# Mutating a nanobody against toxin YoeB

The target is the bacterial toxin YoeB.

Target sequence: MRDVRFRPTGWEDYLYWQTTNKQLAKKINRLISEIQRDPFTGIGKPEPLKGDLSGYWSRRIDDEHRLVYRADDKQVVIIKARYHY

Starting nanobody, numbered sequentially along the chain: QVQLQESGGGLVQPGGSLRLSCAASGFVSPDAVNSWVRQAPGEGREWVSDIGSSGDLFYYADSVKGRFTIARDNVKNTLYLLMDSLKSDDTAVYYCAREDFGAGSAGGRIYWGQGTQVTVSS

The predicted pose of the binder on its target:
Amino acid sequence: MRDVRFRPTGWEDYLYWQTTNKQLAKKINRLISEIQRDPFTGIGKPEPLKGDLSGYWSRRIDDEHRLVYRADDKQVVIIKARYHY
Amino acid sequence: QVQLQESGGGLVQPGGSLRLSCAASGFVSPDAVNSWVRQAPGEGREWVSDIGSSGDLFYYADSVKGRFTIARDNVKNTLYLLMDSLKSDDTAVYYCAREDFGAGSAGGRIYWGQGTQVTVSS
């Protein structure tokens, strides 16, 4: 199972949800857990990002917000968890 | 337009050392996170090390911890990876990358270099 790391921006977004919207916080926790097992398939419509964001992936939190991350065999790095990219 | 160019790769014997450099041209946010990423033949990408703009956010993969050192020279706008005690498993193309995600806003960019080959073989 992969380690989870947060960029400062991802950590700020994560904490934001923990205090402002418990339902979305729970969904983000589930998304991260799913990414740890299988970064590239699963819930939230995982999509590889293109162009200037190539190398990174996205999953849907809701209509407005995306979880942006990268992963290899050892880790998942959470970049953002708020707004679109 | 930001461009990243790696250099310093080459053929080296096990136990040897190399210093990789990544020169950036064009505007790069001072808050960008810098990474070294490697890819061996037939393998996925592995993030080797990260360093933040002030040198305070860093990461090393367990496979390189204690042997590799990431460094950043903000005056020269250059990223370094100092590699010691090289092993055959370190053979890969090494890329530098810079993450530039705007605070509190949509959008963001990742810049990738072209890669430099490191081959560790006796």

All structures and binding outcomes here are computed predictions, not measurements.

## Round 1

Here is the call for p.Asp50Trp with p.Arg109Trp: predicted binding is down. In the starting baseline, binder Asp50 in CDR2 forms salt bridges with target Arg7 and Arg70, while binder Arg109 in CDR3 pairs with target Asp52. The variant cannot be placed reliably, but replacing complementary charges with bulky neutral rings is a plausible cost.

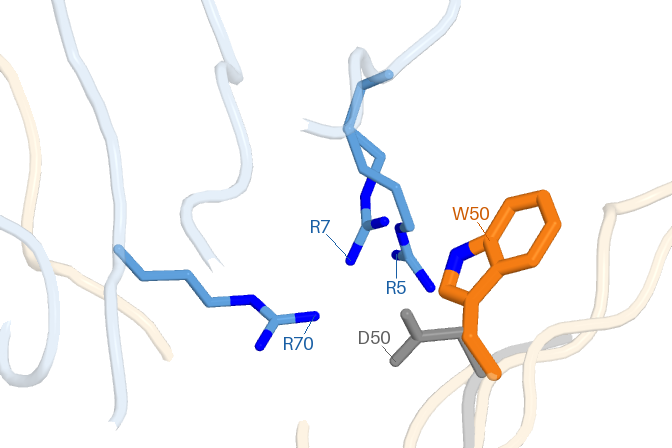
p.Asp50Trp overlaid on the baseline pose near target Arg5, Arg7 and Arg70, with the old side chain gray, the new one orange and target residues blue. The close-ups each come from a single predicted structure, whose polar contacts are dashed; the text follows the consensus of the predictions, so the two can differ.

## Round 2

Benchmarked against the baseline, the p.Phe101Ile, p.Gly104Pro variant ranks lower for predicted binding. Binder Phe101 in CDR3 rests against target Leu53, Ile79 and Lys80, and binder Gly104 grazes target Tyr83. Proline may restrict the loop, though the new pose is too uncertain to tell.

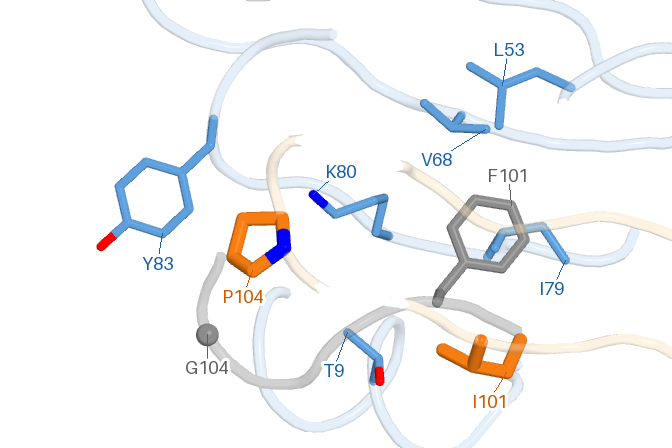
p.Phe101Ile and p.Gly104Pro with target Leu53, Ile79, Lys80 and Tyr83.

## Round 3

Note on p.Tyr59Lys, p.Gly104Asn and p.Ser105Thr: together they weaken predicted affinity. Binder Tyr59 in CDR2 lies against target Arg5 and Gln75, and the backbone of binder Ser105 hydrogen-bonds to target Lys80. No dependable pose emerges. Lysine may be repelled by target Arg5, but either CDR3 mutation could also contribute.

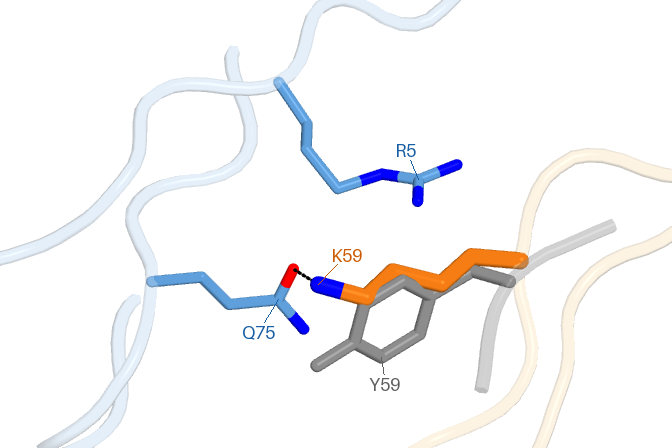
p.Tyr59Lys beside target Arg5 and Gln75.

## Round 4

The predicted affinity with p.Tyr59Ala and p.Phe101Tyr trails that of the baseline. Alanine removes the ring that meets target Arg5 and Gln75, while tyrosine adds a hydroxyl to a ring facing nonpolar target Leu53 and Ile79. Either could hurt, and the new contacts are unresolved.

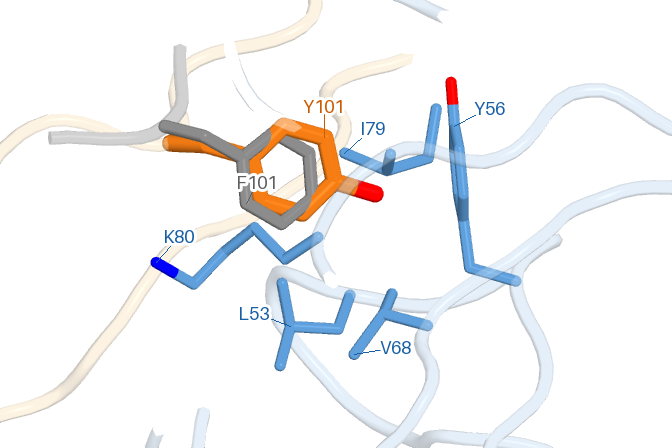
p.Phe101Tyr overlaid on the baseline pose near target Leu53, Ile79 and Lys80.

## Round 5

p.Ser105Arg, p.Ala106Lys and p.Gly108Leu on the binder: predicted binding is sharply up versus the baseline. In CDR3, Arg105 trades a backbone hydrogen bond to target Lys80 for salt bridges with Glu12 and Asp13 on a target helix, plus packing and a hydrogen bond at target Thr9. Binder positions 106 and 108 previously made only glancing contact. Now Lys106 leans on target Tyr83, and Leu108 nestles against target Leu53, Ile79 and Lys80.

Binder Phe101 exchanges target Leu53 for Thr9, and binder Gly107 loses its backbone bond to target His84. Charge pairing and nonpolar burial probably outweigh the losses, though no single mutation can be credited. All three enter the baseline.

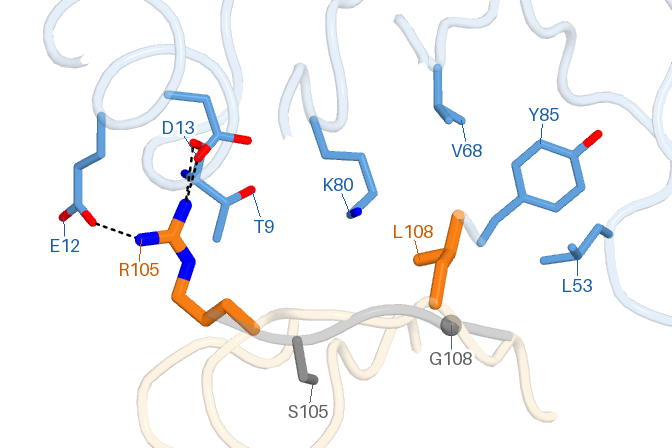
p.Ser105Arg and p.Gly108Leu with target Thr9, Glu12, Asp13, Leu53 and Lys80.

## Round 6

Here is the call for p.Phe101Ser with p.Leu108Tyr: predicted binding is far down. Both outgoing side chains cover target Ile79 and Lys80. Serine may offer too little nonpolar surface and tyrosine too much bulk, but there is no trustworthy pose to check.

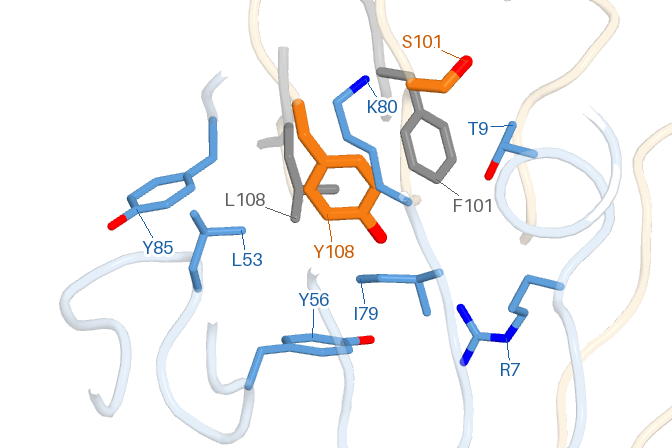
p.Leu108Tyr and p.Phe101Ser with target Thr9, Leu53, Ile79 and Lys80.

## Round 7

Benchmarked against the baseline, the p.Val33Phe, p.Ile110Val variant ranks higher for predicted binding. In CDR1, Phe33 keeps valine's contact with target Arg7 and also reaches Pro8. In CDR3, the shorter Val110 stays on target Leu53 and Tyr56 but withdraws from Asp52, perhaps a better match for a nonpolar group. The gain comes despite binder Arg105 losing its bonds to target Thr9 and Asp13. Both mutations carry forward.

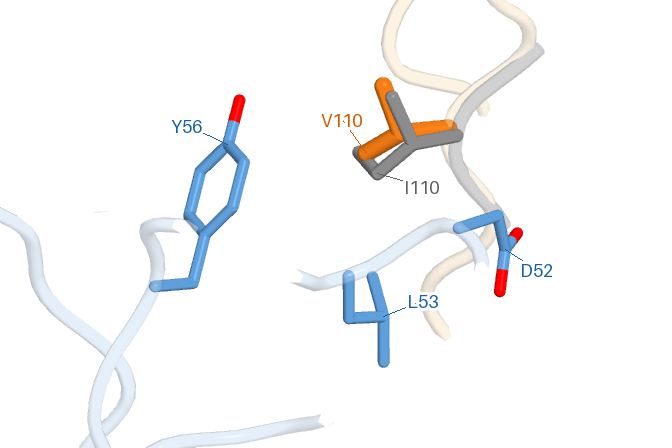
p.Ile110Val with target Asp52, Leu53 and Tyr56.

## Round 8

Note on p.Phe33Val with p.Gly107Ala: predicted affinity stays about the same. Binder Val33 keeps target Arg7 but gives up Pro8, and binder Ala107, like glycine, only skims target Lys80 and His84. The ring at 33 appears dispensable, hinting that Val110 matters more in round 7, although neither mutation is tested alone. The baseline stands.

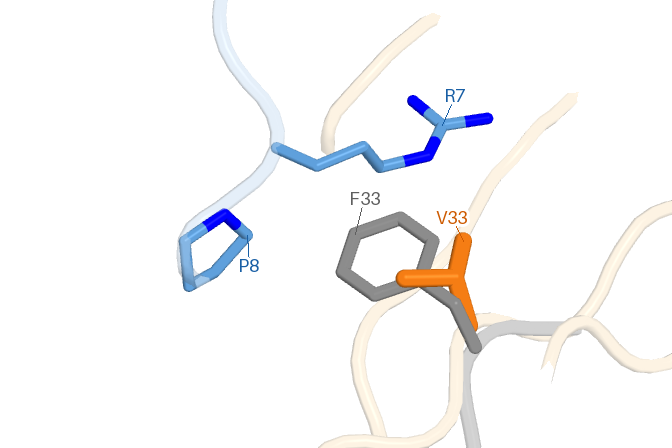
p.Phe33Val beside target Arg7 and Pro8.

## Round 9

The predicted affinity with p.Phe33Thr, p.Lys106Arg and p.Gly107Lys roughly equals that of the baseline. Binder Thr33 retains target Arg7 without Pro8. Binder Arg106 preserves the packing against target Tyr83 and adds a backbone hydrogen bond to Lys80, while binder Lys107 merely brushes target Tyr85. These positions seem tolerant, and none of the mutations is kept.

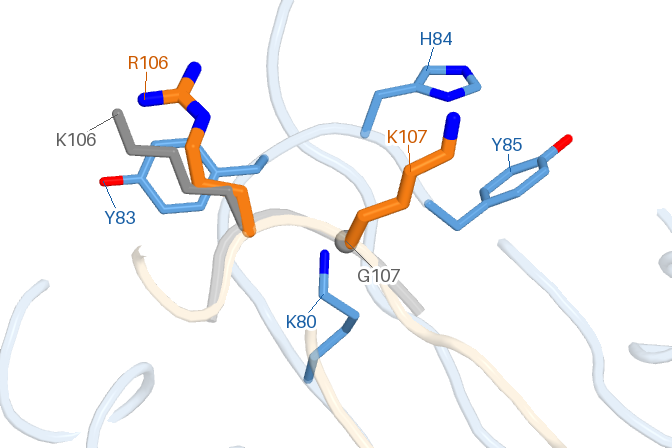
p.Lys106Arg and p.Gly107Lys with target Lys80, Tyr83, His84 and Tyr85.

## Round 10

p.Arg105Gly, p.Leu108Tyr and p.Arg109Leu on the binder: predicted binding is steeply down versus the baseline. Glycine removes the side chain paired with target Glu12, and tyrosine replaces the leucine seated on target Leu53 and Ile79. Binder Arg109 has little contact in this baseline, making the other two likelier causes, but the variant's placement is uncertain.

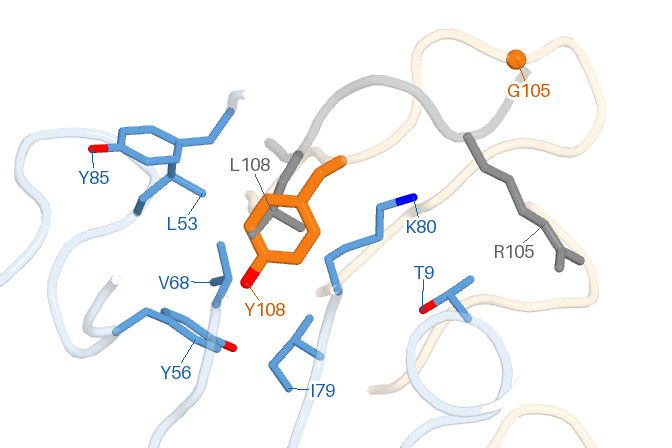
p.Leu108Tyr and p.Arg105Gly with target Thr9, Leu53 and Ile79.

## Round 11

Here is the call for p.Asp50Asn with p.Gly104Arg: predicted binding is far down. Binder Asp50 bridges target Arg5, Arg7 and Arg70 in the baseline, whereas the similarly sized but neutral asparagine hardly engages them. Binder position 104 remains at the fringe of target Tyr83, and some packing on target Pro8 and Thr9 disappears. The lost negative charge is the likeliest explanation, although it is not isolated.

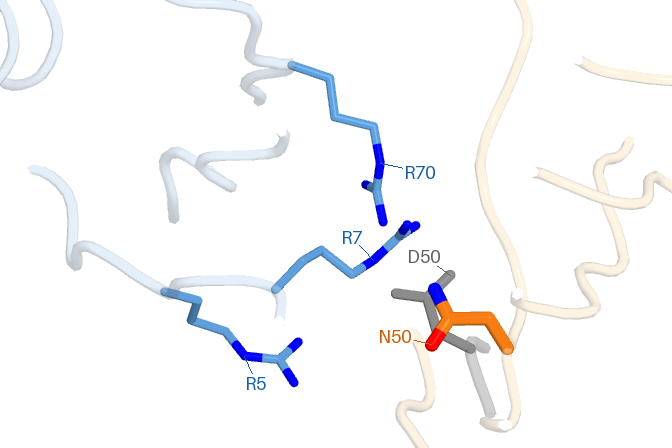
p.Asp50Asn among target Arg5, Arg7 and Arg70.

## Round 12

Benchmarked against the baseline, the p.Leu57Met, p.Tyr59Asn variant ranks about equally for predicted binding. In CDR2, methionine takes over leucine's contact with target Pro8. Asparagine loses tyrosine's packing on target Gln75 but still hydrogen-bonds to it and meets target Arg5, so an aromatic ring seems optional. Neither mutation is adopted.

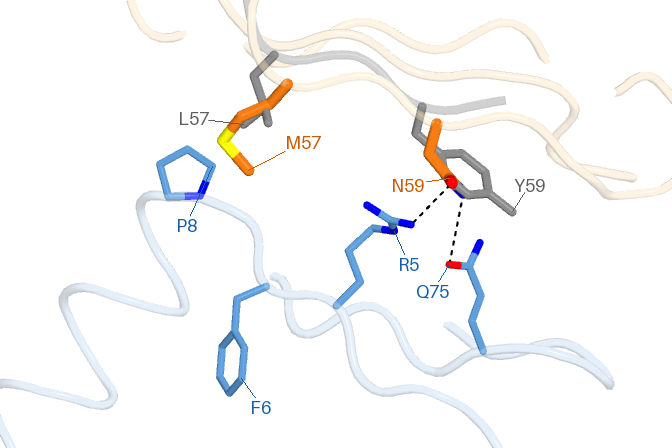
p.Tyr59Asn and p.Leu57Met with target Arg5, Pro8 and Gln75.

## Round 13

Note on p.Ser35Arg, p.Tyr59Asp and p.Arg109Tyr: together they greatly weaken predicted affinity. Binder Ser35 in CDR1 sits just within reach of target Arg7, so arginine could bring crowding and repulsion. Aspartate may fail to replace tyrosine against target Arg5 and Gln75, while binder Arg109 has little contact to lose. Without a reliable pose, the cause stays open.

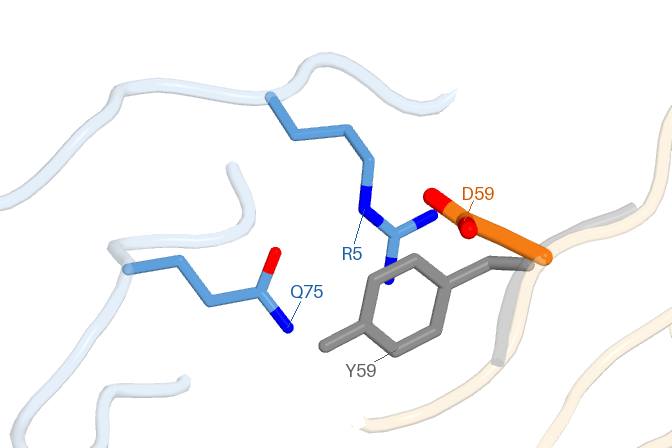
p.Tyr59Asp overlaid on the baseline pose near target Arg5 and Gln75.

## Round 14

The predicted affinity with p.Phe33Tyr, p.Tyr59Arg and p.Gly107Leu trails that of the baseline. Binder Tyr33 keeps target Arg7 and Pro8, and binder Leu107 stays peripheral. Binder Arg59 loses the packing on target Arg5 and the hydrogen bond to Gln75, and brings positive charge close to target Arg70. Repulsion would fit both this result and the lysine in round 3.

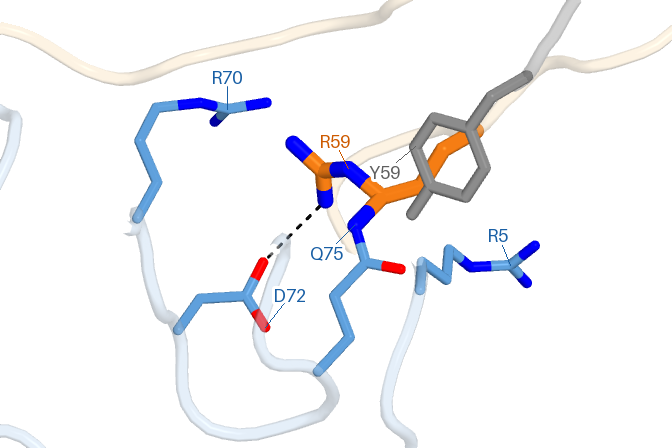
p.Tyr59Arg with target Arg5, Arg70, Asp72 and Gln75.

## Round 15

p.Phe101Ala and p.Leu108Tyr on the binder: predicted binding is sharply down versus the baseline. Alanine abandons target Ile79 and Lys80 and scarcely reaches Thr9. Tyrosine contacts target Ile79 and Lys80 but loses leucine's hold on Leu53. Poorer coverage of this nonpolar patch is a plausible cause. Each Tyr108 variant fares much worse, though always alongside other mutations.

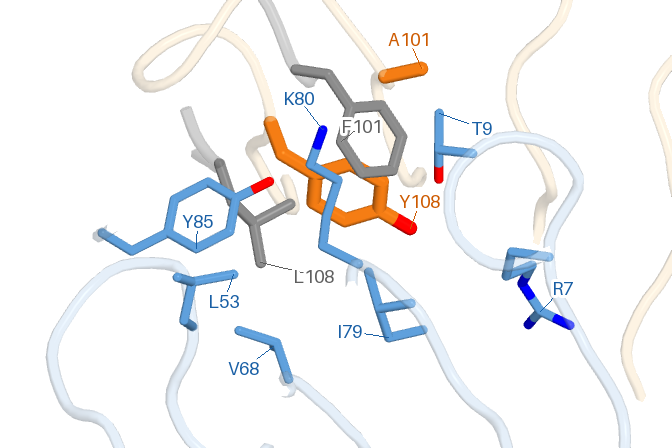
p.Leu108Tyr and p.Phe101Ala with target Thr9, Leu53, Ile79 and Lys80.

## Round 16

Here is the call for p.Ser53Asn with p.Phe101Ile: predicted binding is up. Binder position 53 in CDR2 has no stable contact before or after. Binder Ile101 keeps target Thr9 and Lys80 but releases Ile79. Nearby, binder Arg105 gains packing on target Tyr83 and a backbone bond to Lys80, and binder Gly107 regains its backbone bond to target His84.

The smaller side chain may let CDR3 settle more closely. The same isoleucine accompanies a loss in round 2, so its partner mutation or the surrounding sequence probably matters. Both mutations join the baseline.

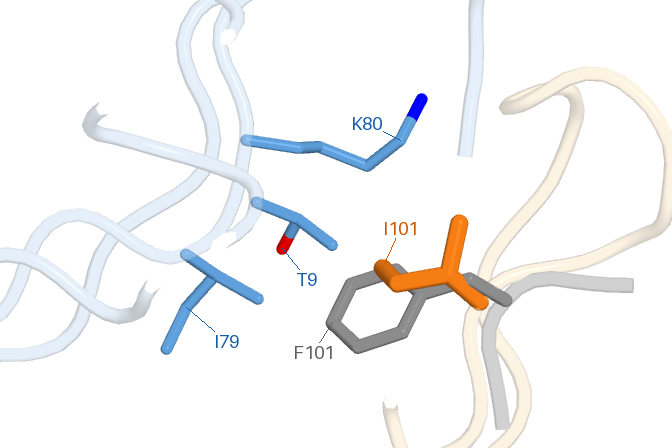
p.Phe101Ile with target Thr9, Ile79 and Lys80.

## Round 17

Benchmarked against the baseline, the p.Ser54Asp, p.Phe58Ile variant ranks about level for predicted binding. Neither CDR2 position makes lasting contact with the target in either form, which probably explains the indifference. The baseline is unchanged.

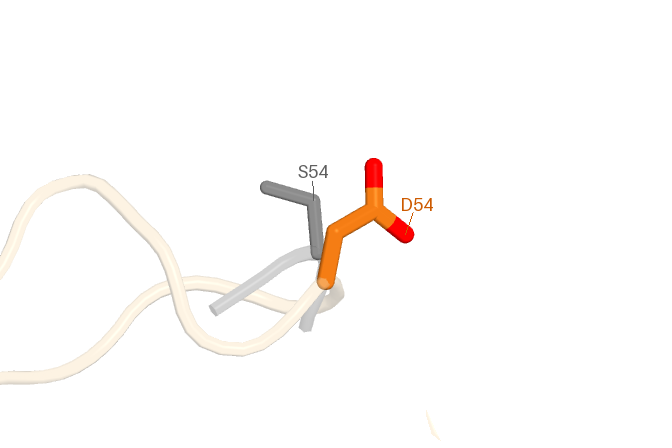
p.Ser54Asp, with no target residue near enough to draw.

## Round 18

Note on p.Phe58Ile with p.Gly107Glu: predicted affinity is essentially unchanged. Binder position 58 remains unengaged, and glutamate forfeits glycine's backbone bond to target His84. The backbone bond to target Lys80 passes from binder Arg105 to Lys106, while some packing on target Tyr83 and Tyr85 is lost. The contacts do not explain why this costs so little. Neither mutation is kept.

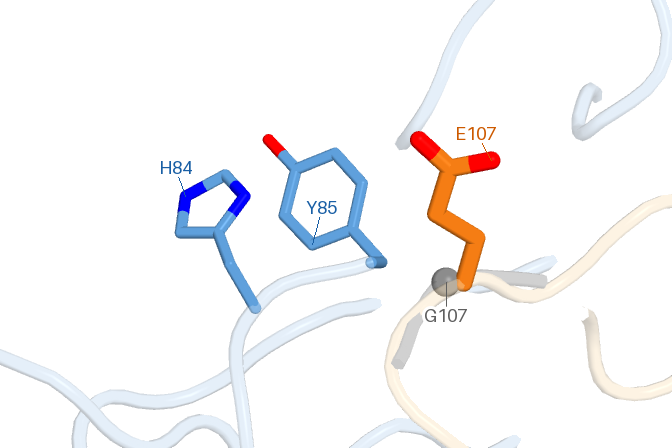
p.Gly107Glu beside target His84 and Tyr85.

## The resulting design and what YoeB wants

The best design is the round 16 baseline, with a confidently modelled interface and far better predicted binding than the start. It carries p.Val33Phe, p.Ser53Asn, p.Phe101Ile, p.Ser105Arg, p.Ala106Lys, p.Gly108Leu and p.Ile110Val.

Final sequence: QVQLQESGGGLVQPGGSLRLSCAASGFVSPDAFNSWVRQAPGEGREWVSDIGNSGDLFYYADSVKGRFTIARDNVKNTLYLLMDSLKSDDTAVYYCAREDIGAGRKGLRVYWGQGTQVTVSS

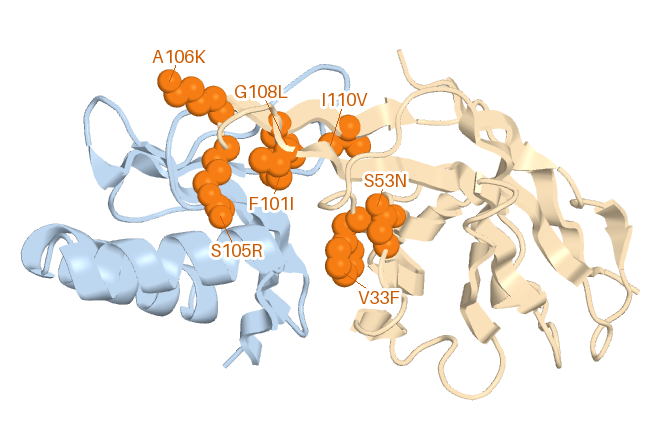
The final complex, with the target pale blue, the binder pale orange and side chains that differ from the start as orange spheres.

The predictions favor matching charge locally. Binder Asp50 meets the target's Arg5, Arg7 and Arg70 cluster, supported by binder Glu99 at target Arg7, while binder Arg105 pairs with target Glu12 and Asp13.

They also favor medium-sized nonpolar side chains in CDR3: Ile101 against target Thr9 and Lys80, Leu108 against target Leu53 and Ile79, and Val110 against target Leu53 and Tyr56. Lysine or arginine suits binder position 106 beside target Tyr83, and a neutral hydrogen-bonding residue suits binder position 59 beside target Gln75. Binder positions 33, 54, 58 and 107 appear more forgiving.

With the caveat that mutations are tested in groups, the predictions argue against neutralizing binder Asp50, placing a charge at 59, shrinking 101 to alanine or serine, stripping the side chain from 105, or putting tyrosine at 108.